# Antibody Substitutions Against a NYN Domain Protein

The target is a NYN domain-containing protein from Actinomycetes, possibly a single domain of it. The site consists mostly of loops, together with a short stretch of strand and a few helical residues.

Target sequence: MHDHTVQDHTVQVLIDADNLDVPRLRLLIATLEAVPSRDVVIAGVPAALEALDWPPQAQVLPASGWQGADLLLARAYRTDDQPLLLATGDGDFAQLARRHPGTVLVVGGTSSRSRTLTGPRITTTDPAADGGAQLRSWLDRQAML

The binder is an antibody Fv with a heavy chain (HC) and a light chain (LC).

Starting design: VH: QVQLQESGPGLVKPSETLSLTCTVSGFSMDKYGLHWVRQAPGKGLEWLGVIYNGEYTYRNTPFTSRLTISVDTSKNQFSLKLSSVTAADTAVYYCARGWSYKGLHWGQGTLVTVSS VL: EIVLTQSPDFQSVTPKEKVTITCRASQSVELNLHWYQQKPDQSPKLLIKNASTLESGIPSRFSGSGSGTDFTLTINSLEAEDAATYYCQQGFNNRFTFGQGTKLEIK

Predicted structure:
Amino acid sequence: MHDHTVQDHTVQVLIDADNLDVPRLRLLIATLEAVPSRDVVIAGVPAALEALDWPPQAQVLPASGWQGADLLLARAYRTDDQPLLLATGDGDFAQLARRHPGTVLVVGGTSSRSRTLTGPRITTTDPAADGGAQLRSWLDRQAML
Amino acid sequence: QVQLQESGPGLVKPSETLSLTCTVSGFSMDKYGLHWVRQAPGKGLEWLGVIYNGEYTYRNTPFTSRLTISVDTSKNQFSLKLSSVTAADTAVYYCARGWSYKGLHWGQGTLVTVSS
Amino acid sequence: EIVLTQSPDFQSVTPKEKVTITCRASQSVELNLHWYQQKPDQSPKLLIKNASTLESGIPSRFSGSGSGTDFTLTINSLEAEDAATYYCQQGFNNRFTFGQGTKLEIK
């Protein structure tokens, strides 16, 4: 039995449900069911949030008309050296991804993902390209460390 | 069609372990947080803890040393064990299912009295 | 820990009146606040989820509003069957808390 506390090392997962298509989000959810994290935050408009069954431990933040998903995720973001999984194609997250002290995986579509989501600690993956294999492998490596 | 039903002894002696089982039907336990909540006579609701995926447990701070939550998927059950009980642990105990963002759906509750 | 403080603790009310119950959170919970009704000797029943979404089967005289730290449950035309204790609840960071409860009685 695992007892999750604030001292547990884990992957911080931030999901922008408004900036990643449903098929890719389903692959991400399936992978998170297989390699769970206790620090999952999803933000998006209510319709996007209701379209999927999120991991049961996840924190789900409905966006309002003038307070978008990116603002909600930025407020939820924790500055630490834990690995960060960032599921968005939105370039507004480029500075957050580059300044994060730990390793970062950006999950998004190859053609739709902003090119500014790059950096020395940043790896990118398109789960539609390999059925989530690279995503799964990255998560497994973080669980080993 | 969703049902949760608590069962277990109604009387437990001080210093012993309180054990309760929640039998569920109408939903998949791995898709929900599985909760225990209690209510002392005449008092409010007190959250005890939750388990996710039969593995990841979050407990209310006063109970971190005494509370265990477990799941038996083959029996459609999840269980509570609360060790070293005193009279202060006398309460109605509820099982519930839910998420942080959608609220809880409750069982019927069972009274447990801690007395010599 | 996020503390939820309800007001009032107790209210004696006349049928057909509008009743307002408040819940204040010590930190923002965005829209993730839920309301429950508990009648004597019964388990709590979910009334309102996510601040304002009415649960299926709950009468339309119940409504909820608010976001962040300040939330309100309203009963627009109180009926005798609404005599109960009402609780707000949140679950941020998988650490769940309840308000202390508001008991409504009929005059």

Numbering is sequential along each chain and follows no antibody scheme. Initially, the HC loops meet target P36, P56, Q57, A58 and V60, while the LC loops lie mainly along target Q57 to P62. Each trial modifies the incumbent, the best design so far. All structures and changes in binding described here are computed rather than measured.

## Trial 1

LC CDR3 receives G to A at position 91 and N to L at position 94. LC G91 grazes target Q59, and LC N94 hydrogen-bonds to the backbone of target Q57.

Predicted engagement of the target wanes sharply, so the starting design remains the incumbent. No reliable complex emerges. Leucine's side chain cannot make the hydrogen bond, and alanine may strain a loop shaped around glycine; either could be responsible.

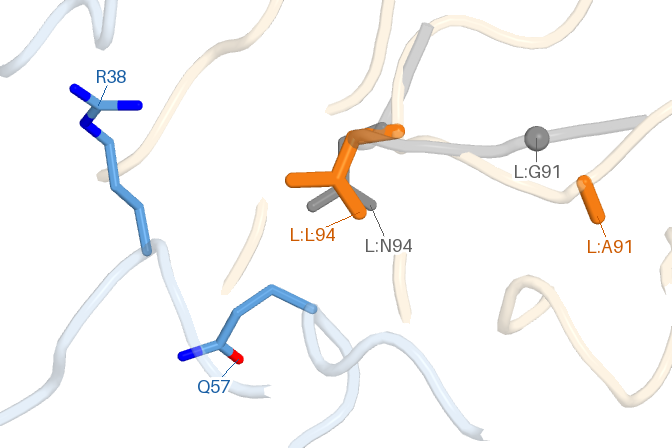
LC G91A and N94L are overlaid on the incumbent's pose near target R38 and Q57, with old side chains gray, new ones orange and target residues blue. These views use one predicted model apiece and draw its polar contacts as dashes; only those that persist from model to model count as bonds in the text.

## Trial 2

The substitution is D to S at position 30 in HC CDR1, where the aspartate only brushes target P56.

Relative to the incumbent, serine makes the antibody a better predicted binder, and it is carried forward. Its contact with target P56 is just as marginal, so the contacts do not explain the gain. Removing a negative charge may help near acidic target residues such as E33.

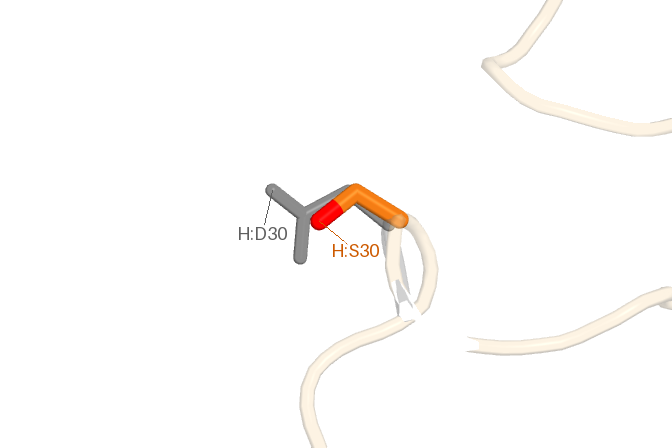
HC D30S is shown with no target residue close enough to draw.

## Trial 3

This trial pairs Y to A at position 52 in HC CDR2 with N to Q at position 93 in LC CDR3. HC Y52 rests against target P56 and Q57, while LC N93 has little contact with target Q59 in this incumbent.

Judged against the incumbent, the pair confers greatly diminished predicted binding and is dropped. The variant cannot be placed with confidence. Lost aromatic packing is a plausible cause, although the longer glutamine may contribute.

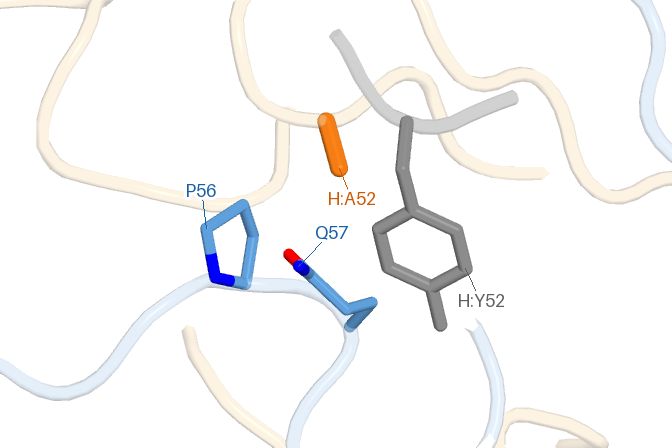
HC Y52A appears beside target P56 and Q57.

## Trial 4

HC CDR2 receives Y to F at position 56. The tyrosine lies against target H2, H4, P36 and R38.

In silico, affinity improves over the incumbent, and the phenylalanine is kept. HC F56 covers target P36, S37 and R38, and HC Y58 moves its contact from target H4 to R38. HC E55 and T57 release target H2 and H4, respectively. Without its hydroxyl, the ring may settle more comfortably against this loop, and the contacts with the target's N-terminus appear dispensable.

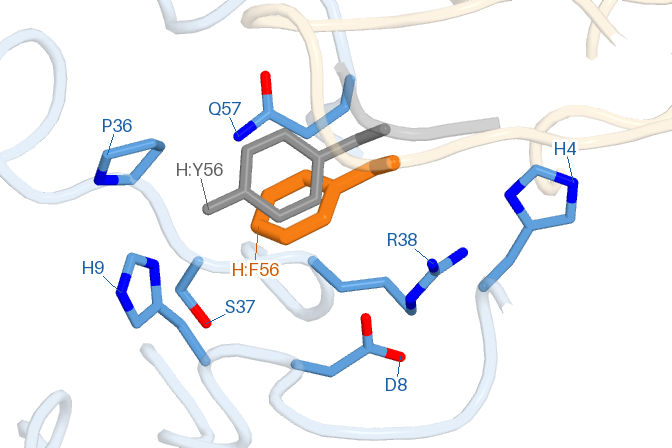
HC Y56F is shown among target residues including H4, P36, S37 and R38.

## Trial 5

The HC substitutions are F to R at position 56 and, in CDR3, S to N at position 100. HC F56 covers target P36 to R38. HC S100 hydrogen-bonds to the backbone of target P56 and A58 and leans on Q57.

The variant's modelled binding underperforms the incumbent by a wide margin, and neither substitution is kept. HC R56 bonds to the backbone of target R38, and HC N100 to that of target P56, Q57 and A58. The antibody shifts, bringing HC W99 against target D53 and taking HC Y58 off target R38. The new hydrogen bonds may not repay the lost ring packing, or asparagine may displace the loop.

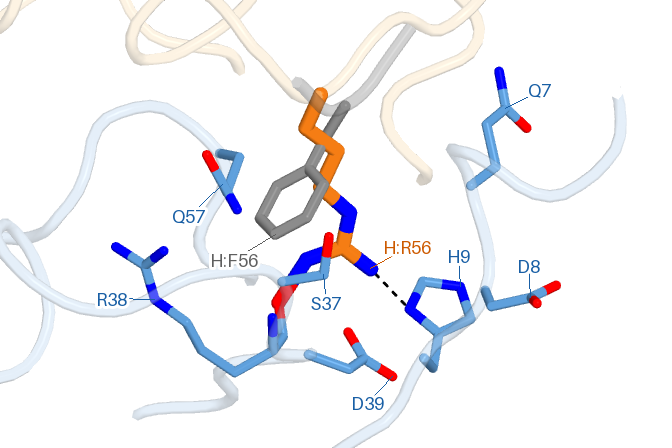
HC F56R is shown with nearby target residues including S37, R38, D39 and Q57.

## Trial 6

The HC receives E to G at position 55 in CDR2 and K to R at position 102 in CDR3. HC E55 skims target P36, and HC K102 forms a salt bridge with target D53.

Predicted engagement intensifies, and both substitutions join the incumbent. HC R102 keeps the salt bridge and adds a hydrogen bond to the backbone of target L52, while HC G55 just reaches target T5 and V6. Target E33 gains hydrogen bonds from HC S30 and N53, plus packing from HC K31.

Arginine's guanidinium group can serve two partners at once, and glycine may let CDR2 approach E33 by removing bulk and negative charge. The trial does not separate these effects.

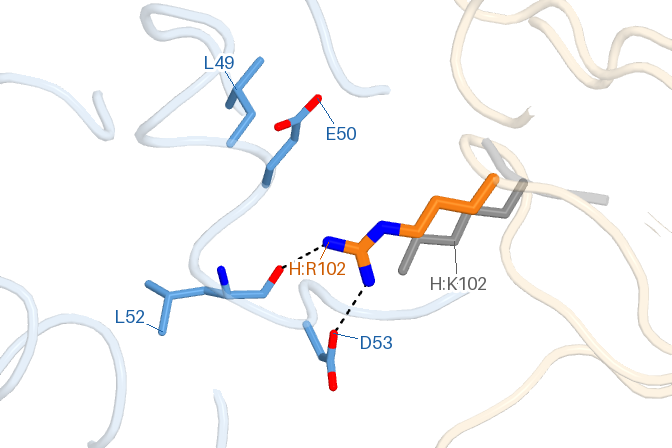
HC K102R appears with target L49, E50, L52 and D53.

## Trial 7

Here F to W at HC position 56 accompanies F to E at LC position 92, in CDR3. HC F56 contacts target P36, S37, R38 and Q57; LC F92 sits against target L61.

Relative to the incumbent, the variant is expected to be a much poorer binder and is set aside. Its position on the target is uncertain. Tryptophan may be too bulky, and glutamate puts a charge beside a hydrophobic leucine, so either could do the damage.

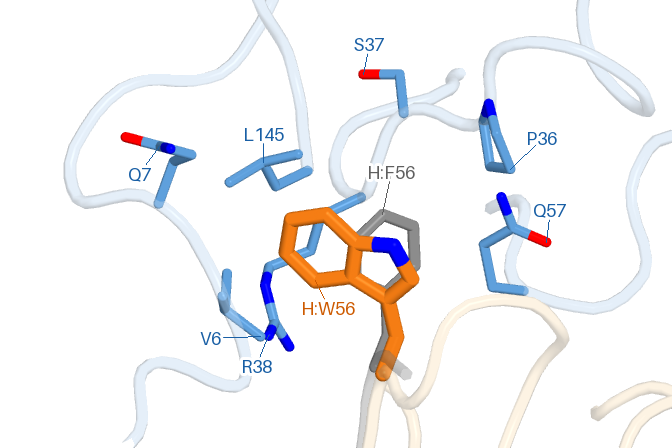
HC F56W is overlaid on the incumbent's pose near target P36, S37, R38 and Q57.

## Trial 8

The HC substitutions are Y to N at position 52 and Y to W at position 101. HC Y52 contacts target P56 and Q57. HC Y101, in CDR3, nestles against target W54, P56 and V60 and hydrogen-bonds to the W54 backbone.

Judged against the incumbent, the pair confers far weaker computed binding and is discarded. No dependable arrangement is found. Asparagine probably offers too little packing surface, while tryptophan may not reproduce tyrosine's fit and hydrogen bond. Their shares of the loss are unknown.

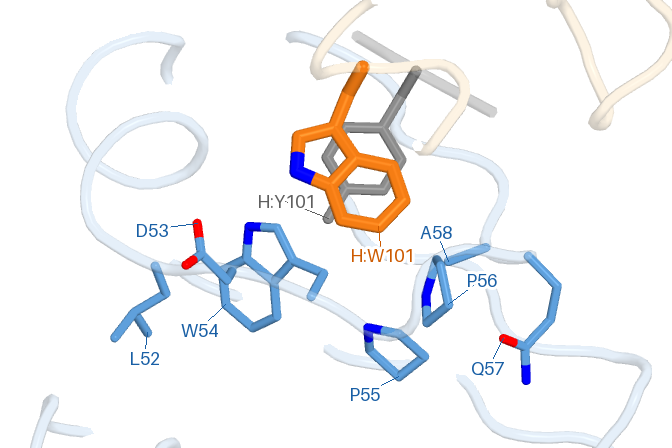
HC Y101W is overlaid on the incumbent's pose alongside target L52 through A58.

## Trial 9

HC CDR2 receives N to D at position 53. The asparagine hydrogen-bonds to the backbone of target E33.

In silico, affinity declines steeply, and the incumbent stands. The variant has no well-defined complex. Aspartate has nearly the same shape as asparagine, which points to chemistry as the cause: it loses the amide hydrogen-bond donor and brings a negative charge close to a glutamate.

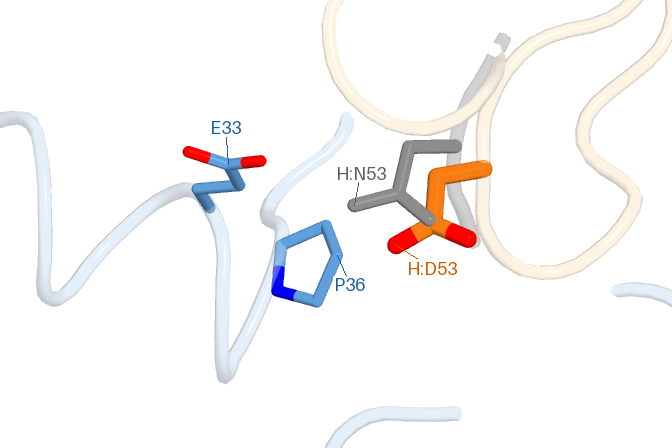
HC N53D is overlaid on the incumbent's pose near target E33 and P36.

## Trial 10

HC CDR1 receives S to D at position 28 and G to L at position 33. HC S28 lightly contacts target E33, and HC G33 lightly contacts target P56.

The variant's predicted binding falls far short of the incumbent's, so both are dropped. Its contacts cannot be assigned reliably. Aspartate may repel target E33, or leucine may crowd the space around target P56. A position with little contact does not necessarily have room to spare.

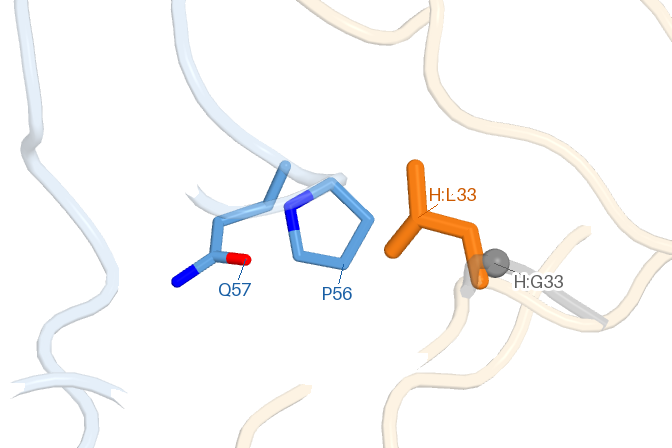
HC G33L is overlaid on the incumbent's pose beside target P56 and Q57.

## Trial 11

The HC substitutions are G to T at position 55 and S to M at position 100. HC G55 grazes target V6 and T5, while HC S100 bonds to the backbone of target P56 and A58.

Modelled engagement wanes markedly, leaving the incumbent in place. No convincing binding mode appears. Methionine is longer than serine and lacks its hydroxyl, so it may disrupt the close approach to the backbone. Branched threonine could also restrict CDR2.

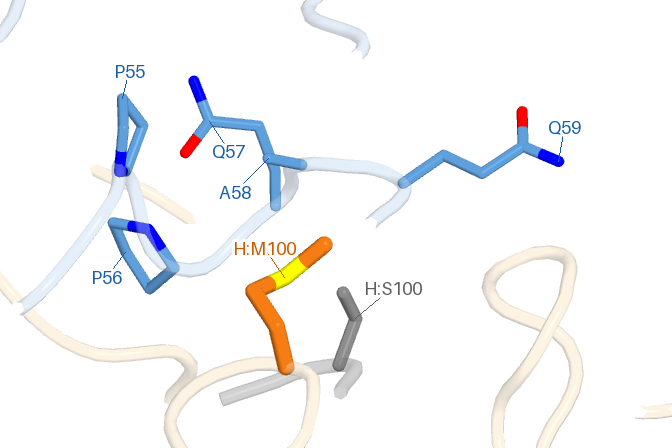
HC S100M is overlaid on the incumbent's pose along target P55 through Q59.

## Trial 12

The substitution is R to P at HC position 102. The arginine pairs with target D53 and bonds to the backbone of target L52.

Relative to the incumbent, proline makes the antibody a far poorer predicted binder and is not retained. The complex is left unresolved. Proline can supply neither of arginine's side-chain interactions, and its rigid ring may also distort CDR3.

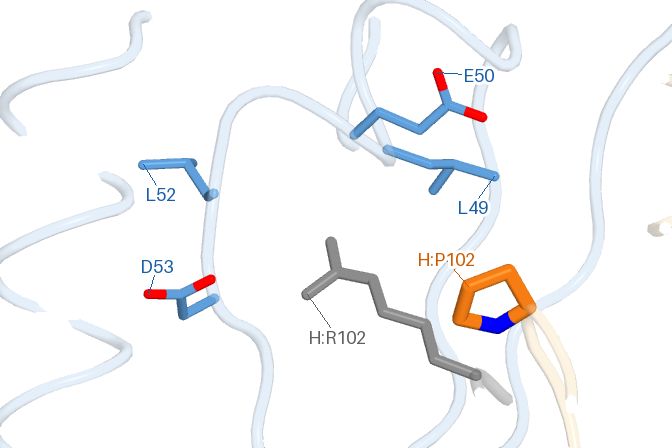
HC R102P appears with target L49, E50, L52 and D53.

## Trial 13

HC CDR3 receives S to R at position 100 and R to Y at position 102. HC S100 holds the backbone of target P56 and A58, and HC R102 holds target L52 and D53.

Judged against the incumbent, the pair confers severely diminished modelled binding and is rejected. No trustworthy placement results. The loop keeps its net charge, but the relocated arginine may crowd the target backbone, and tyrosine cannot form the salt bridge.

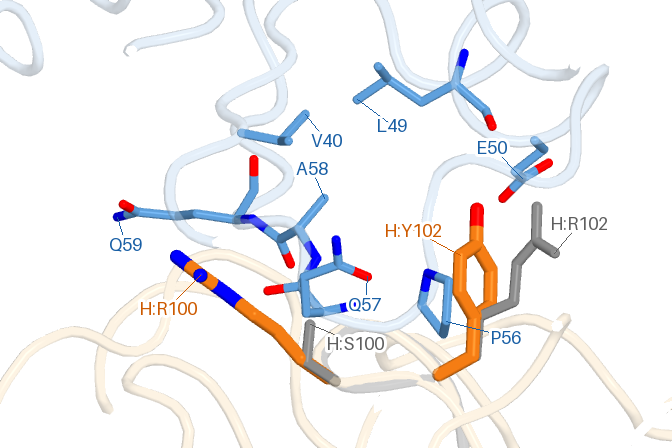
HC S100R and R102Y are overlaid on the incumbent's pose near target L49, E50 and P56 through Q59.

## Trial 14

This trial makes R to N at HC position 102, replacing the partner of target L52 and D53.

Computed affinity declines greatly relative to the incumbent, so arginine stays. How the variant would sit is unclear. Asparagine is polar but short and neutral. Since it fares badly without proline's backbone constraint, the position probably needs reach and positive charge, which lysine and arginine both provide.

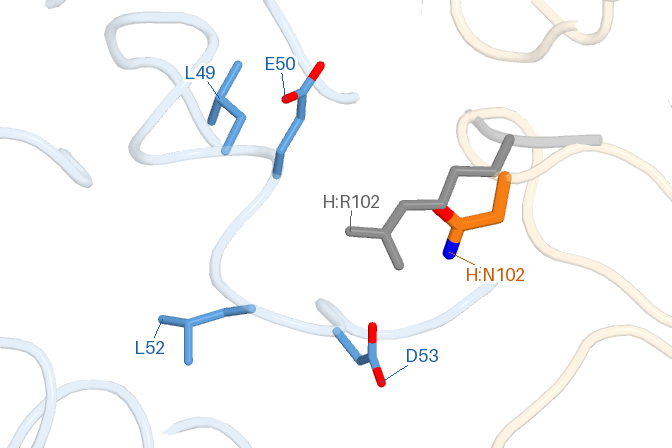
HC R102N is overlaid on the incumbent's pose near target L49, E50, L52 and D53.

## Trial 15

The HC substitutions are Y to F at position 58 in CDR2 and S to G at position 100. HC Y58 hydrogen-bonds to target R38, and HC S100 to the backbone of target P56 and A58.

The variant's predicted binding underperforms the incumbent substantially, and neither is adopted. Neither new residue keeps a persistent contact, and the antibody shifts. HC K31 trades packing for a salt bridge with target E33, while HC S30 and N53 lose their bonds to it. Each substitution removes a hydroxyl, and either loss may unsettle the wider interface.

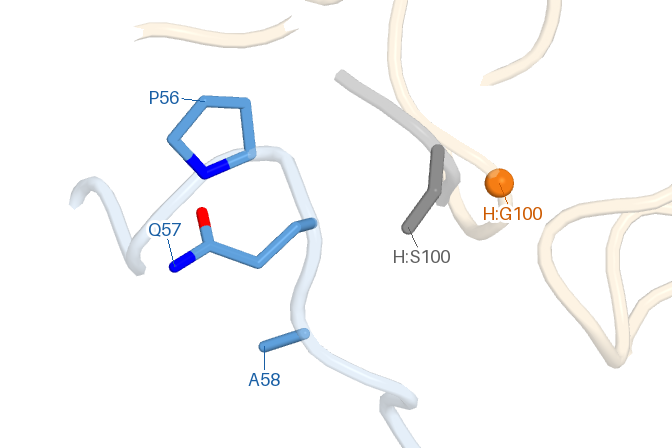
HC S100G appears beside target P56, Q57 and A58.

## Trial 16

HC CDR3 receives W to L at position 99, where the tryptophan presses against target P56.

Predicted engagement wanes steeply, and the incumbent is retained. Leucine still contacts P56, but hydrogen bonds disappear between HC S30 and target E33, HC Y58 and target R38, and the backbones of HC S100 and target P56. The broad indole ring probably helps hold the antibody in the orientation these bonds require.

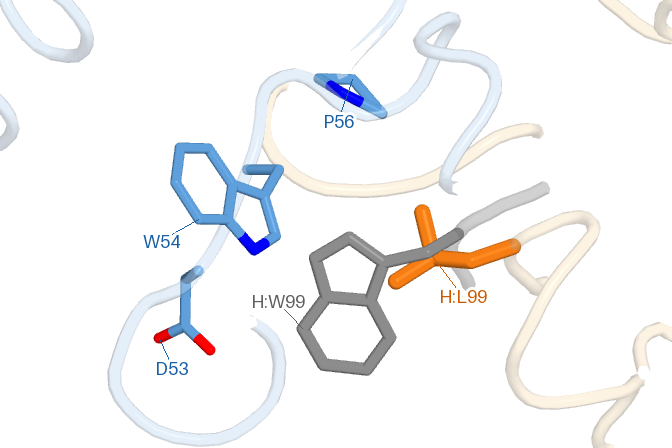
HC W99L appears with target D53, W54 and P56.

## The resulting design and the target's preferences

The best design is the trial 6 variant, predicted to bind far better than the start, with a confidently modelled interface. Its substitutions are all in the HC: D to S at position 30, E to G at position 55, Y to F at position 56 and K to R at position 102.

Final design: VH: QVQLQESGPGLVKPSETLSLTCTVSGFSMSKYGLHWVRQAPGKGLEWLGVIYNGGFTYRNTPFTSRLTISVDTSKNQFSLKLSSVTAADTAVYYCARGWSYRGLHWGQGTLVTVSS VL: EIVLTQSPDFQSVTPKEKVTITCRASQSVELNLHWYQQKPDQSPKLLIKNASTLESGIPSRFSGSGSGTDFTLTINSLEAEDAATYYCQQGFNNRFTFGQGTKLEIK

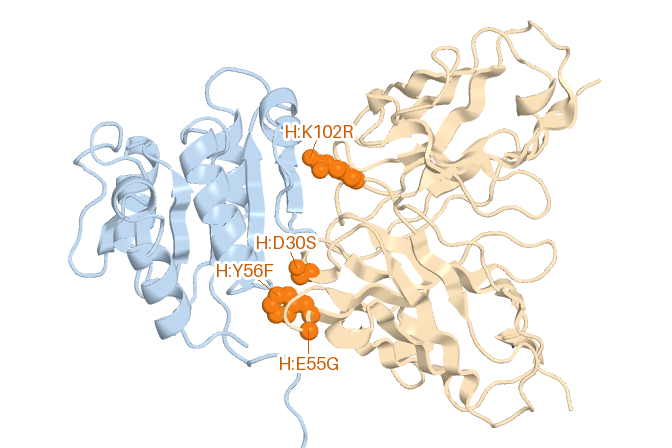
The whole final complex shows the target in pale blue, the binder in pale orange and side chains differing from the start as orange spheres.

The predictions favor aromatic rings around target P56, supplied by HC Y52, W99 and Y101, with a small hydrogen-bonding residue, HC S100, against the adjacent backbone. They also favor a long, positive side chain at HC 102 for target D53, and neutral polar residues at HC 30 and 53 for target E33. At the target's P36 to R38 loop, phenylalanine is preferred at HC 56, supported by HC Y58.

Along the target strand, LC F92 covers target L61, and LC E30 and L31 cover target P62. The amides LC N93 and N94 bond to target Q59 and Q57, respectively. Evidence is most direct for HC 30, 53, 56, 99 and 102, which are varied alone; the other preferences rest on paired substitutions or modelled contacts.

The predictions argue against negative charge near target E33, shrinking the rings around target P56, and removing the charge that faces target D53. More tentatively, they disfavor added bulk at HC 33, 55 and 100, and charged replacements for HC F56 or LC F92.